# Side-chain swaps in an antibody Fv against a DUF2188 domain

Target, a DUF2188 domain-containing protein from Candidatus Peregrinibacteria: MWFKCTPQRFVSHRKHDDKWIVKLAGAQRAAAVTEKKVDAVDIGRDIARRNKEELVIKDMKGRIQQKDSYGHDPRNISG

Starting Fv: VH: EVQLVESGGGLIQPGGSLRLSCVVSGFTSGLLPMSWIRQAPGKGLEWVSVIFYDGETEYADSVKGRFTISRDSSQNTLYLQMNSLRAEDTAVYYCARGFHSPSAWGQGTLVTVSS VL: DIQMTQSPSPLSASVGDRVTITCQASQDISYYLNWYQQKPGKAPKLLIHDTNTLEAGVPSRFSGSGSGTDFTFTISSLQPEDIATYYCQQGKNLPFTFGGGTKVEIK

The two are predicted to dock like this:
């Protein structure tokens, strides 16, 4: 069985410097590095909406806390 | 530690123009969404505009066509160009980091539109 | 537009009281609900994002709950420094909208 996988964008904690990382699965570079989780989640949502990705939010221990799929309207804006 | 400082507010007559600035300092990597949010004296909060990581913009209907959000090539300074100002635009204007969950806010700059 | 209705407004309580503020959205906003504290002459401060996630440095007496259209903000034991106006805000759909605010005062 094959399906085209939705790209996954991760929000995760980087232990060595206590930062939050927004990174597409398999990418070499993070799209953003922030001090606060809220900021990483915020920009991660905008990127995932624009690019029709699944956003995967991890906790401090790397466990998945939330997944959100953004597969149609990037910003869900009417008008 | 992120700091946001607004400037450019003042007293202006209806139909006039003002340009607000927001200088952002502190650690960051990547382009974060930036928003303008306003509060009329004694009233609640109203979202005004956003610029996204890719440079796209959105506006509240009440300001669309009159206000323009932008930022400089260094991405350190956010602007709000306000044209055709009306009495109902009177408010403290805040810049904020973020869009879905504005997390850091400046102290605000007052715009008063009165004849 | 998604309308956000807060209650009560205003609210008077004594130090040590449990304070509850509700916020109702006119449409389903899932868990995209934030709470802010604003003291006179100051900018709003984000306390809770995404329903129930406390910002760093926010005292544990603050909490949030809910989903869909009905959300609750609670101060488990009101302190004198909690005198402020509290706002909810939905982050689901543009335009992002705020509740009308709840001014919390000491009796």
């Amino acid at each position: 069985m094959w399906f085209k996988c939705t790209p996954q964008r991760f929000v995760s904690h980087r232990k060595h410097d206590d930062k939050w990382i927004v990174k597409l699965a398999g990418a070499q570079r993070a799209a953003a590095v922030t001090e606060k989780k809220v900021d990483a989640v915020d920009i991660g949502r905008d990127i995932a909406r624009r690019n029709k990705e699944e956003l995967v939010i991890k906790d401090m221990k790397g466990r998945i806390q939330q997944k959100d799929s953004y597969g149609h309207d990037p910003r869900n804006i009417s008008g | 530690e992120v700091q946001l400082v607004e400037s450019g507010g003042g007293l202006i007559q209806p139909g006039g123009s003002l340009r607000l600035s927001c200088v952002v300092s502190g650690f960051t990597s990547g382009l974060l969404p930036m928003s303008w949010i306003r509060q009329a004296p004694g009233k609640g909060l109203e979202w005004v505009s956003v610029i996204f990581y890719d440079g796209e913009t959105e506006y509240a209907d009440s300001v669309k066509g009159r206000f323009t959000i932008s930022r400089d090539s260094s991405q350190n300074t956010l602007y709000l160009q306000m044209n055709s100002l009306r009495a109902e635009d009177t408010a403290v204007y805040y810049c904020a980091r973020g869009f879905h969950s504005p997390s850091a806010w400046g102290q605000g700059t007052l715009v008063t539109v009165s004849s | 537009d998604i309308q956000m209705t807060q209650s009560p407004s205003p609210l008077s309580a004594s130090v040590g009281d449990r304070v509850t503020i509700t916020c109702q959205a006119s449409q389903d906003i899932s868990y995209y609900l934030n709470w802010y504290q604003q003291k006179p002459g100051k900018a709003p401060k984000l306390l809770i994002h995404d329903t129930n996630t406390l910002e760093a440095g926010v005292p544990s007496r603050f909490s949030g709950s809910g989903s869909g259209t009905d959300f609750t903000f609670t101060i488990s034991s009101l302190q004198p420094e909690d005198i402020a106006t509290y706002y909810c805000q939905q982050g689901k759909n543009l335009p992002f909208t705020f509740g009308g605010g709840t001014k919390v005062e000491i009796k």

The site centers on a target helix presenting V38, D39, D42, I43, R45, D46, I47, R49 and R50, beside a strand carrying Q66 to D68. Binder residues are marked HC (heavy chain) or LC (light chain) and numbered sequentially along each chain; unmarked residues belong to the target. All structures and outcomes are computed, and none is measured. Each variant is compared with the parent sequence, the best design up to that point.

## 1. HC 53 and LC 50

The swaps are Y to E at HC position 53 and D to E at LC position 50. HC Y53, in CDR-H2, packs against D46, I47 and R50, while LC D50, in CDR-L2, forms a salt bridge with R45. When both are applied, contact with the target should weaken sharply. No reliable pose emerges. A carboxylate beside D46 may be repelled, but the two effects cannot be separated.

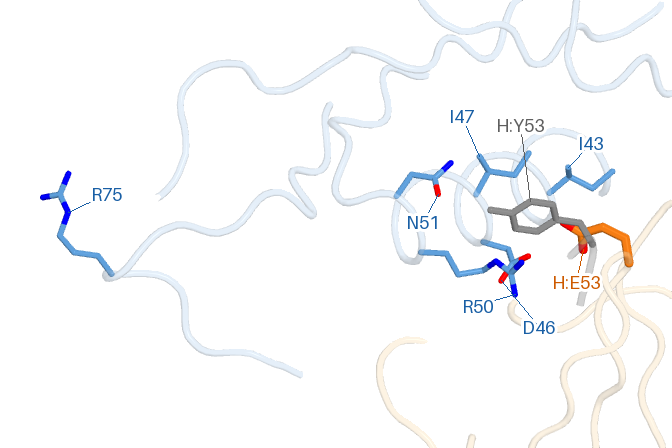
Y to E at HC position 53 near D46, I47 and R50, with the old side chain gray, the new one orange and target residues blue. Each close-up shows one of several predicted models, with close polar atoms joined by dashes; the discussion ignores those that don't recur across predictions.

## 2. LC 31

Y to A at LC position 31 replaces a CDR-L1 residue that hydrogen-bonds to R45 and D68 and rests against Q66 and D68. The prediction is a regression from the parent. Alanine only grazes Q66, and losing a hydrogen-bonding side chain probably accounts for the cost.

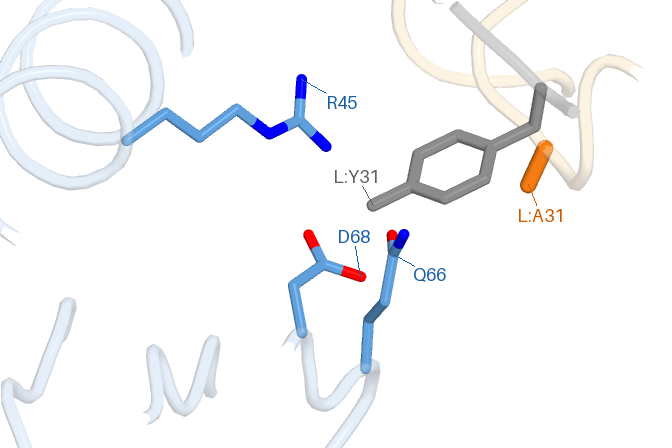
Y to A at LC position 31, with R45, Q66 and D68.

## 3. HC 56

E to D at HC position 56 shortens a CDR-H2 acid that lies against R50 and pairs with its charge. With this swap, the parent is expected to be outperformed. Aspartate bridges both R50 and R75, suggesting that its shorter reach places the charge better. The swap is carried forward.

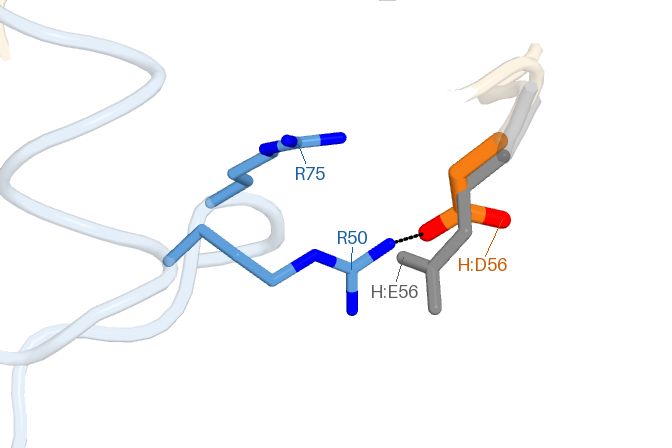
E to D at HC position 56, with R50 and R75.

## 4. HC 58

E to V at HC position 58 replaces a CDR-H2 residue that touches and hydrogen-bonds to N76. The model indicates impaired binding. Valine settles against I77, and HC F27 loses V33 and E35. The new nonpolar contact apparently does not repay these losses and the missing hydrogen bond.

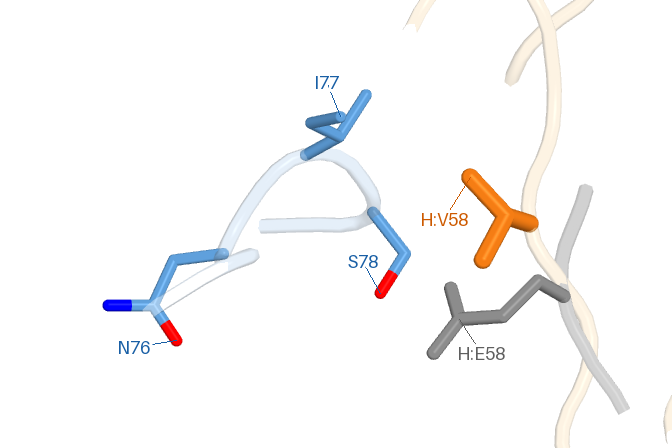
E to V at HC position 58, with N76, I77 and S78.

## 5. LC 94

L to M at LC position 94 alters a CDR-L3 residue resting on N76. The variant's predicted affinity decreases. Methionine scarcely reaches N76, and HC F27 again loses its contacts. Branched leucine may fill this spot better than a flexible chain.

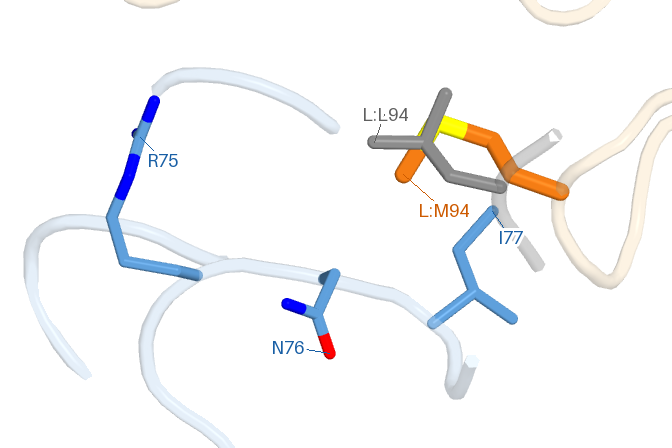
L to M at LC position 94, with R75, N76 and I77.

## 6. HC 53 and 54

The swaps are Y to L at HC position 53 and D to A at HC position 54. The tyrosine covers I43, D46, I47 and R50, and the aspartate bridges R50 and R75. The pair is predicted to be favorable for binding.

The pose shifts: HC L53 lies against D46 and bonds to it through the backbone, HC A54 touches R50, and HC F52 and HC D56 engage R49. Smaller side chains may let CDR-H2 settle better on the helix, though neither swap is tested alone. Both are kept.

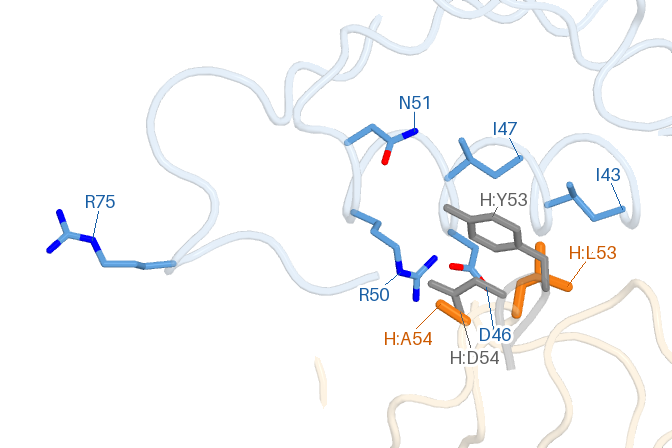
Y to L at HC position 53 and D to A at HC position 54, with D46, I47, R50 and R75.

## 7. HC 98

G to F at HC position 98 adds a ring to a CDR-H3 residue in marginal contact with D42. When it is applied, contact with the target should weaken severely. The model finds no dependable pose. The ring probably lacks room, or the loop needs glycine's backbone freedom.

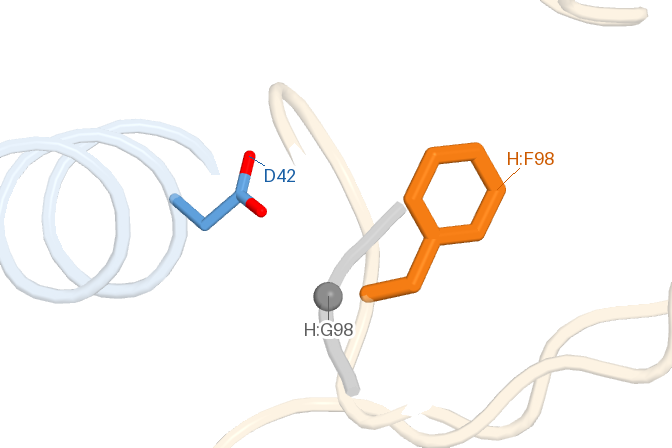
G to F at HC position 98, laid onto the parent's pose, with D42.

## 8. HC 99 and LC 92

The swaps are F to N at HC position 99 and K to T at LC position 92. HC F99 contacts D42, R45 and D46 and bonds to D42 through its backbone; LC K92 has no stable partner. The computed result is a step back from the parent.

HC N99 adds a hydrogen bond to D46, and the LC T92 backbone bonds to R49. However, the pose moves, and HC P33, HC F52 and HC L53 each lose a contact, which may outweigh the gains.

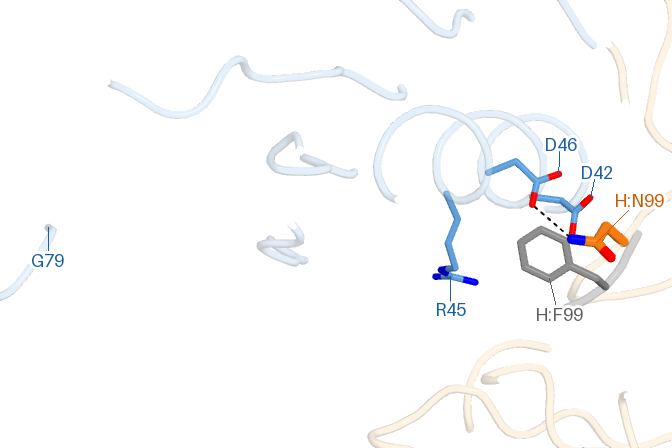
F to N at HC position 99, with D42, R45 and D46.

## 9. HC 99 and 103

This variant combines F to H at HC position 99 with S to N at HC position 103. The phenylalanine lies across D42, R45 and D46, while the serine touches V38 and hydrogen-bonds to D39. The parent is expected to remain the better binder.

HC H99 gains a side-chain bond to D42 but leaves R45, and HC N103 keeps serine's partners. HC F52 loses R49, while LC Y31 gains bonds. These mixed changes give no clear cause.

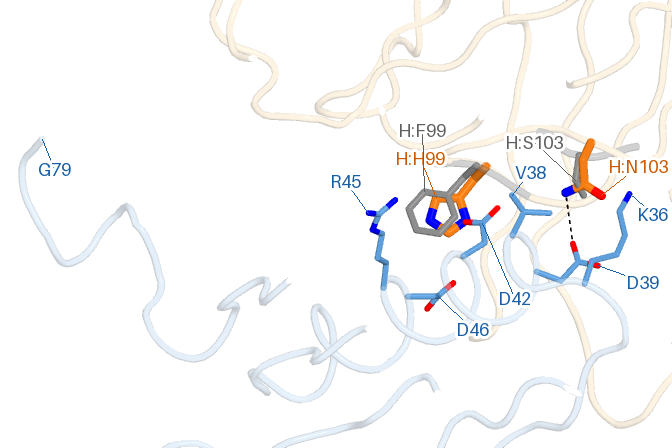
F to H at HC position 99 and S to N at HC position 103, with V38, D39, D42 and D46.

## 10. HC 52 and LC 93

The swaps are F to Y at HC position 52, which rests on D46 and R49, and N to S at LC position 93, which has no persistent contact. The model indicates essentially unaltered binding. Tyrosine keeps the same partners and serine only brushes N76 and S78, so neither seems to add much. The parent is retained.

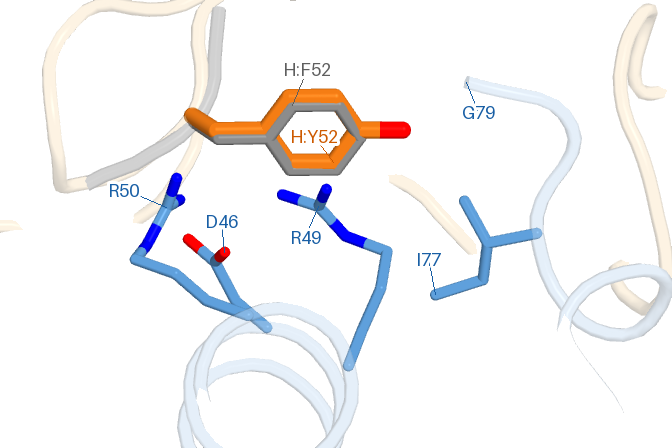
F to Y at HC position 52, with D46 and R49.

## 11. HC 99 and 100

F to H at HC position 99 accompanies H to W at HC position 100. Both old residues touch D42 and R45 and bond to D42 through their backbones; HC F99 also reaches D46. The variant's predicted affinity increases.

Both backbone bonds survive. HC W100 spans D42, R45, D46 and G79, while HC H99 gives up its packing. The broad indole plausibly takes over coverage of the helix, although its contribution is not isolated. Both swaps are carried forward.

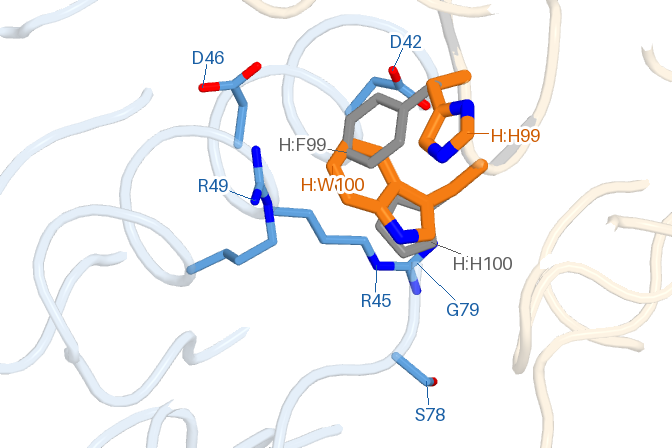
H to W at HC position 100 and F to H at HC position 99, with D42, R45, D46 and G79.

## 12. HC 103

S to D at HC position 103 changes the CDR-H3 residue that touches V38 and hydrogen-bonds to D39. The swap is predicted to be strongly unfavorable for binding. No credible pose results, probably because a negative charge now faces D39.

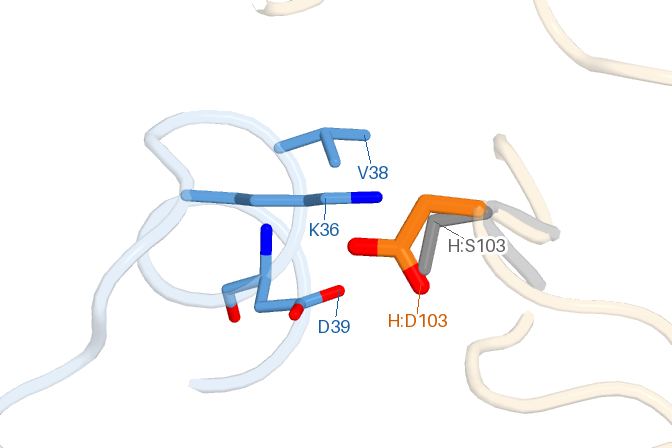
S to D at HC position 103, laid onto the parent's pose, with K36, V38 and D39.

## 13. LC 31

Y to S at LC position 31 removes the ring contacting Q66 and D68, along with its bonds to R45 and D68. When it is applied, binding should persist about unchanged. Serine hydrogen-bonds to Q66 and LC Y32 meets D68, which may compensate. Unlike alanine, a small polar residue seems sufficient. The parent stays.

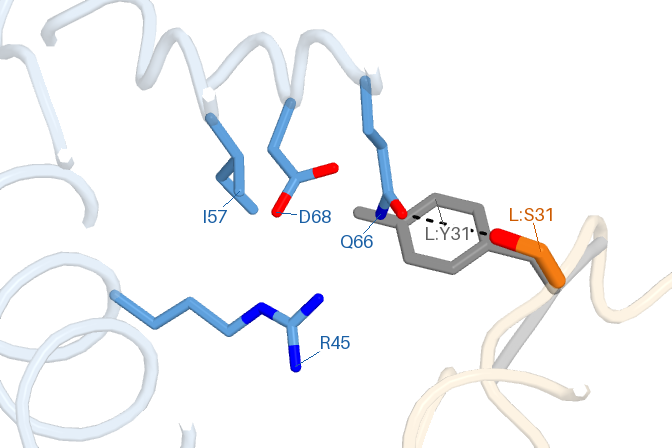
Y to S at LC position 31, with R45, Q66 and D68.

## 14. HC 32

L to I at HC position 32 reshapes a CDR-H1 residue lying against D39 and I43. The prediction is an improvement on the parent. Isoleucine keeps both partners, HC P33 regains I43, and LC Y31 exchanges its bond to R45 for one to the K67 backbone. Branching nearer the backbone may seat CDR-H1 better on I43. The swap is kept.

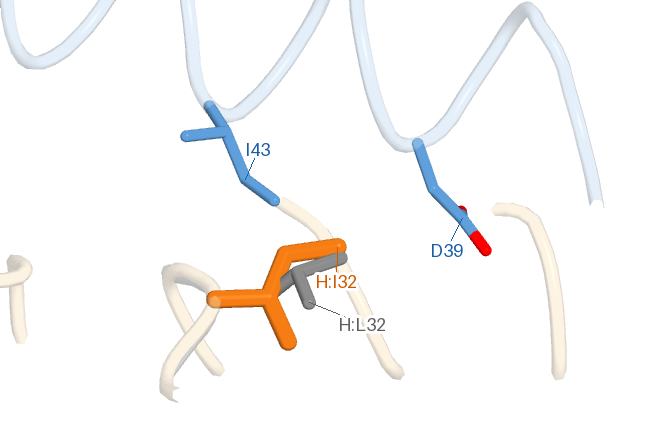
L to I at HC position 32, with D39 and I43.

## 15. HC 53 and 99

The swaps are L to S at HC position 53 and H to Y at HC position 99. The leucine contacts D46 and I47, and the two backbones bond to D46 and D42, respectively. The parent is expected to bind better than this variant.

Both backbone bonds remain, and HC S53 adds hydrogen bonds to D46 and R50. It leaves I47, however, and HC P33 leaves I43. Lost nonpolar packing is a plausible cause, though the tyrosine may contribute.

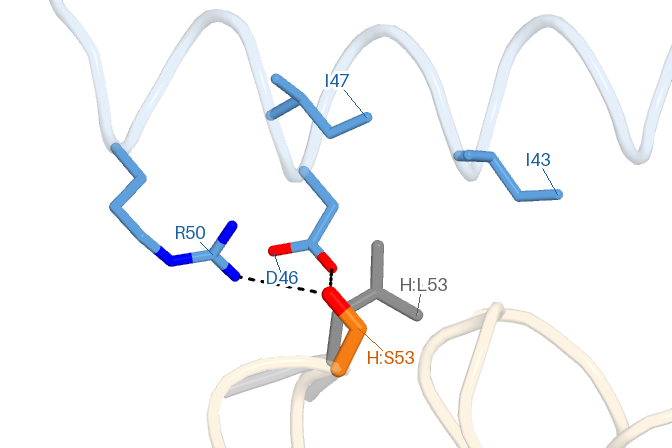
L to S at HC position 53, with I43, D46, I47 and R50.

## 16. HC 33 and 53

P to R at HC position 33 accompanies L to R at HC position 53. The proline rests on I43 and D46, and the leucine on D46 and I47. The model indicates greatly impaired binding.

HC R33 forms salt bridges with D39 and D42, but HC R53 only skims the helix, and HC I32 and HC F52 lose packing. The long charged chains apparently disrupt a close fit that salt bridges cannot replace.

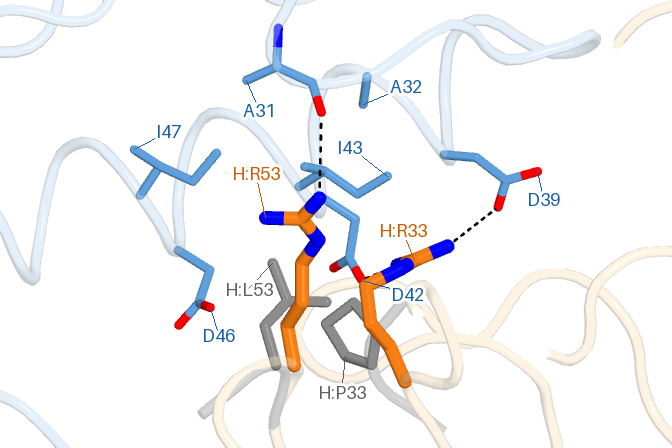
L to R at HC position 53 and P to R at HC position 33, with D39, D42, I43, D46 and I47.

## 17. LC 31 and 55

The swaps are Y to N at LC position 31 and E to Q at LC position 55. The tyrosine touches Q66 and bonds to D68 and the K67 backbone; the glutamate pairs with K36 and touches V38. Predicted affinity is roughly maintained. LC N31 bonds to Q66, and LC Q55 keeps V38 but loses the salt bridge, suggesting that this charge pair is dispensable. The parent is retained.

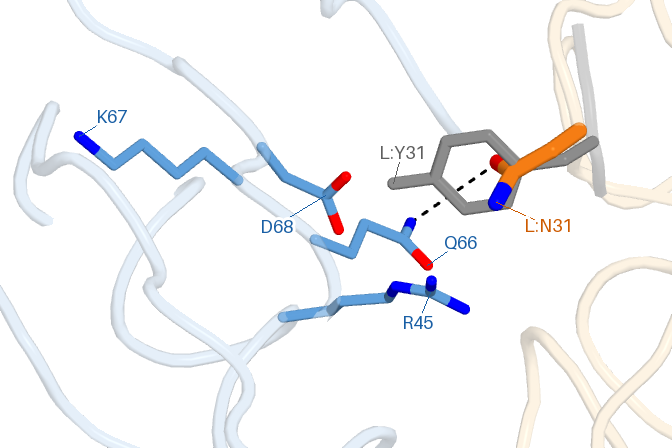
Y to N at LC position 31, with Q66, K67 and D68.

## Final design

The best design is variant 14: VH: EVQLVESGGGLIQPGGSLRLSCVVSGFTSGLIPMSWIRQAPGKGLEWVSVIFLAGDTEYADSVKGRFTISRDSSQNTLYLQMNSLRAEDTAVYYCARGHWSPSAWGQGTLVTVSS VL: DIQMTQSPSPLSASVGDRVTITCQASQDISYYLNWYQQKPGKAPKLLIHDTNTLEAGVPSRFSGSGSGTDFTFTISSLQPEDIATYYCQQGKNLPFTFGGGTKVEIK

It carries HC I32, HC L53, HC A54, HC D56, HC H99 and HC W100, with the LC unchanged. Its interface is confidently modelled, and it is predicted to bind far better than the starting Fv.

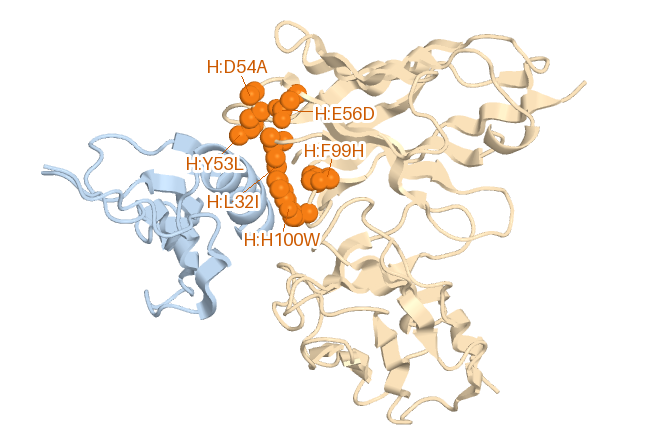
The final complex, with the target pale blue, the binder pale orange and side chains that differ from the start as orange spheres.

## What the target wants

The predictions favor close coverage of the helix. CDR-H3 supplies backbone bonds from HC 99 to 101 to D42, a broad ring at HC 100 (gained together with HC H99), and HC R97 and the small, neutral HC S103 facing D39. Compact nonpolar residues at HC 32, 33 and 53 suit I43 and I47, with alanine alongside at HC 54 and a short acid at HC 56 for R50.

On the light chain, LC D50 pairs with R45, and LC 31 accepts hydrogen-bonding side chains of various sizes but not alanine. HC E58 and LC L94 fare better than the replacements tried.

The predictions argue against bulk at HC 98, an acid at HC 103, and the combinations that place charges at HC 33 or 53. Added hydrogen bonds or salt bridges do not appear to help when they cost packing on the helix.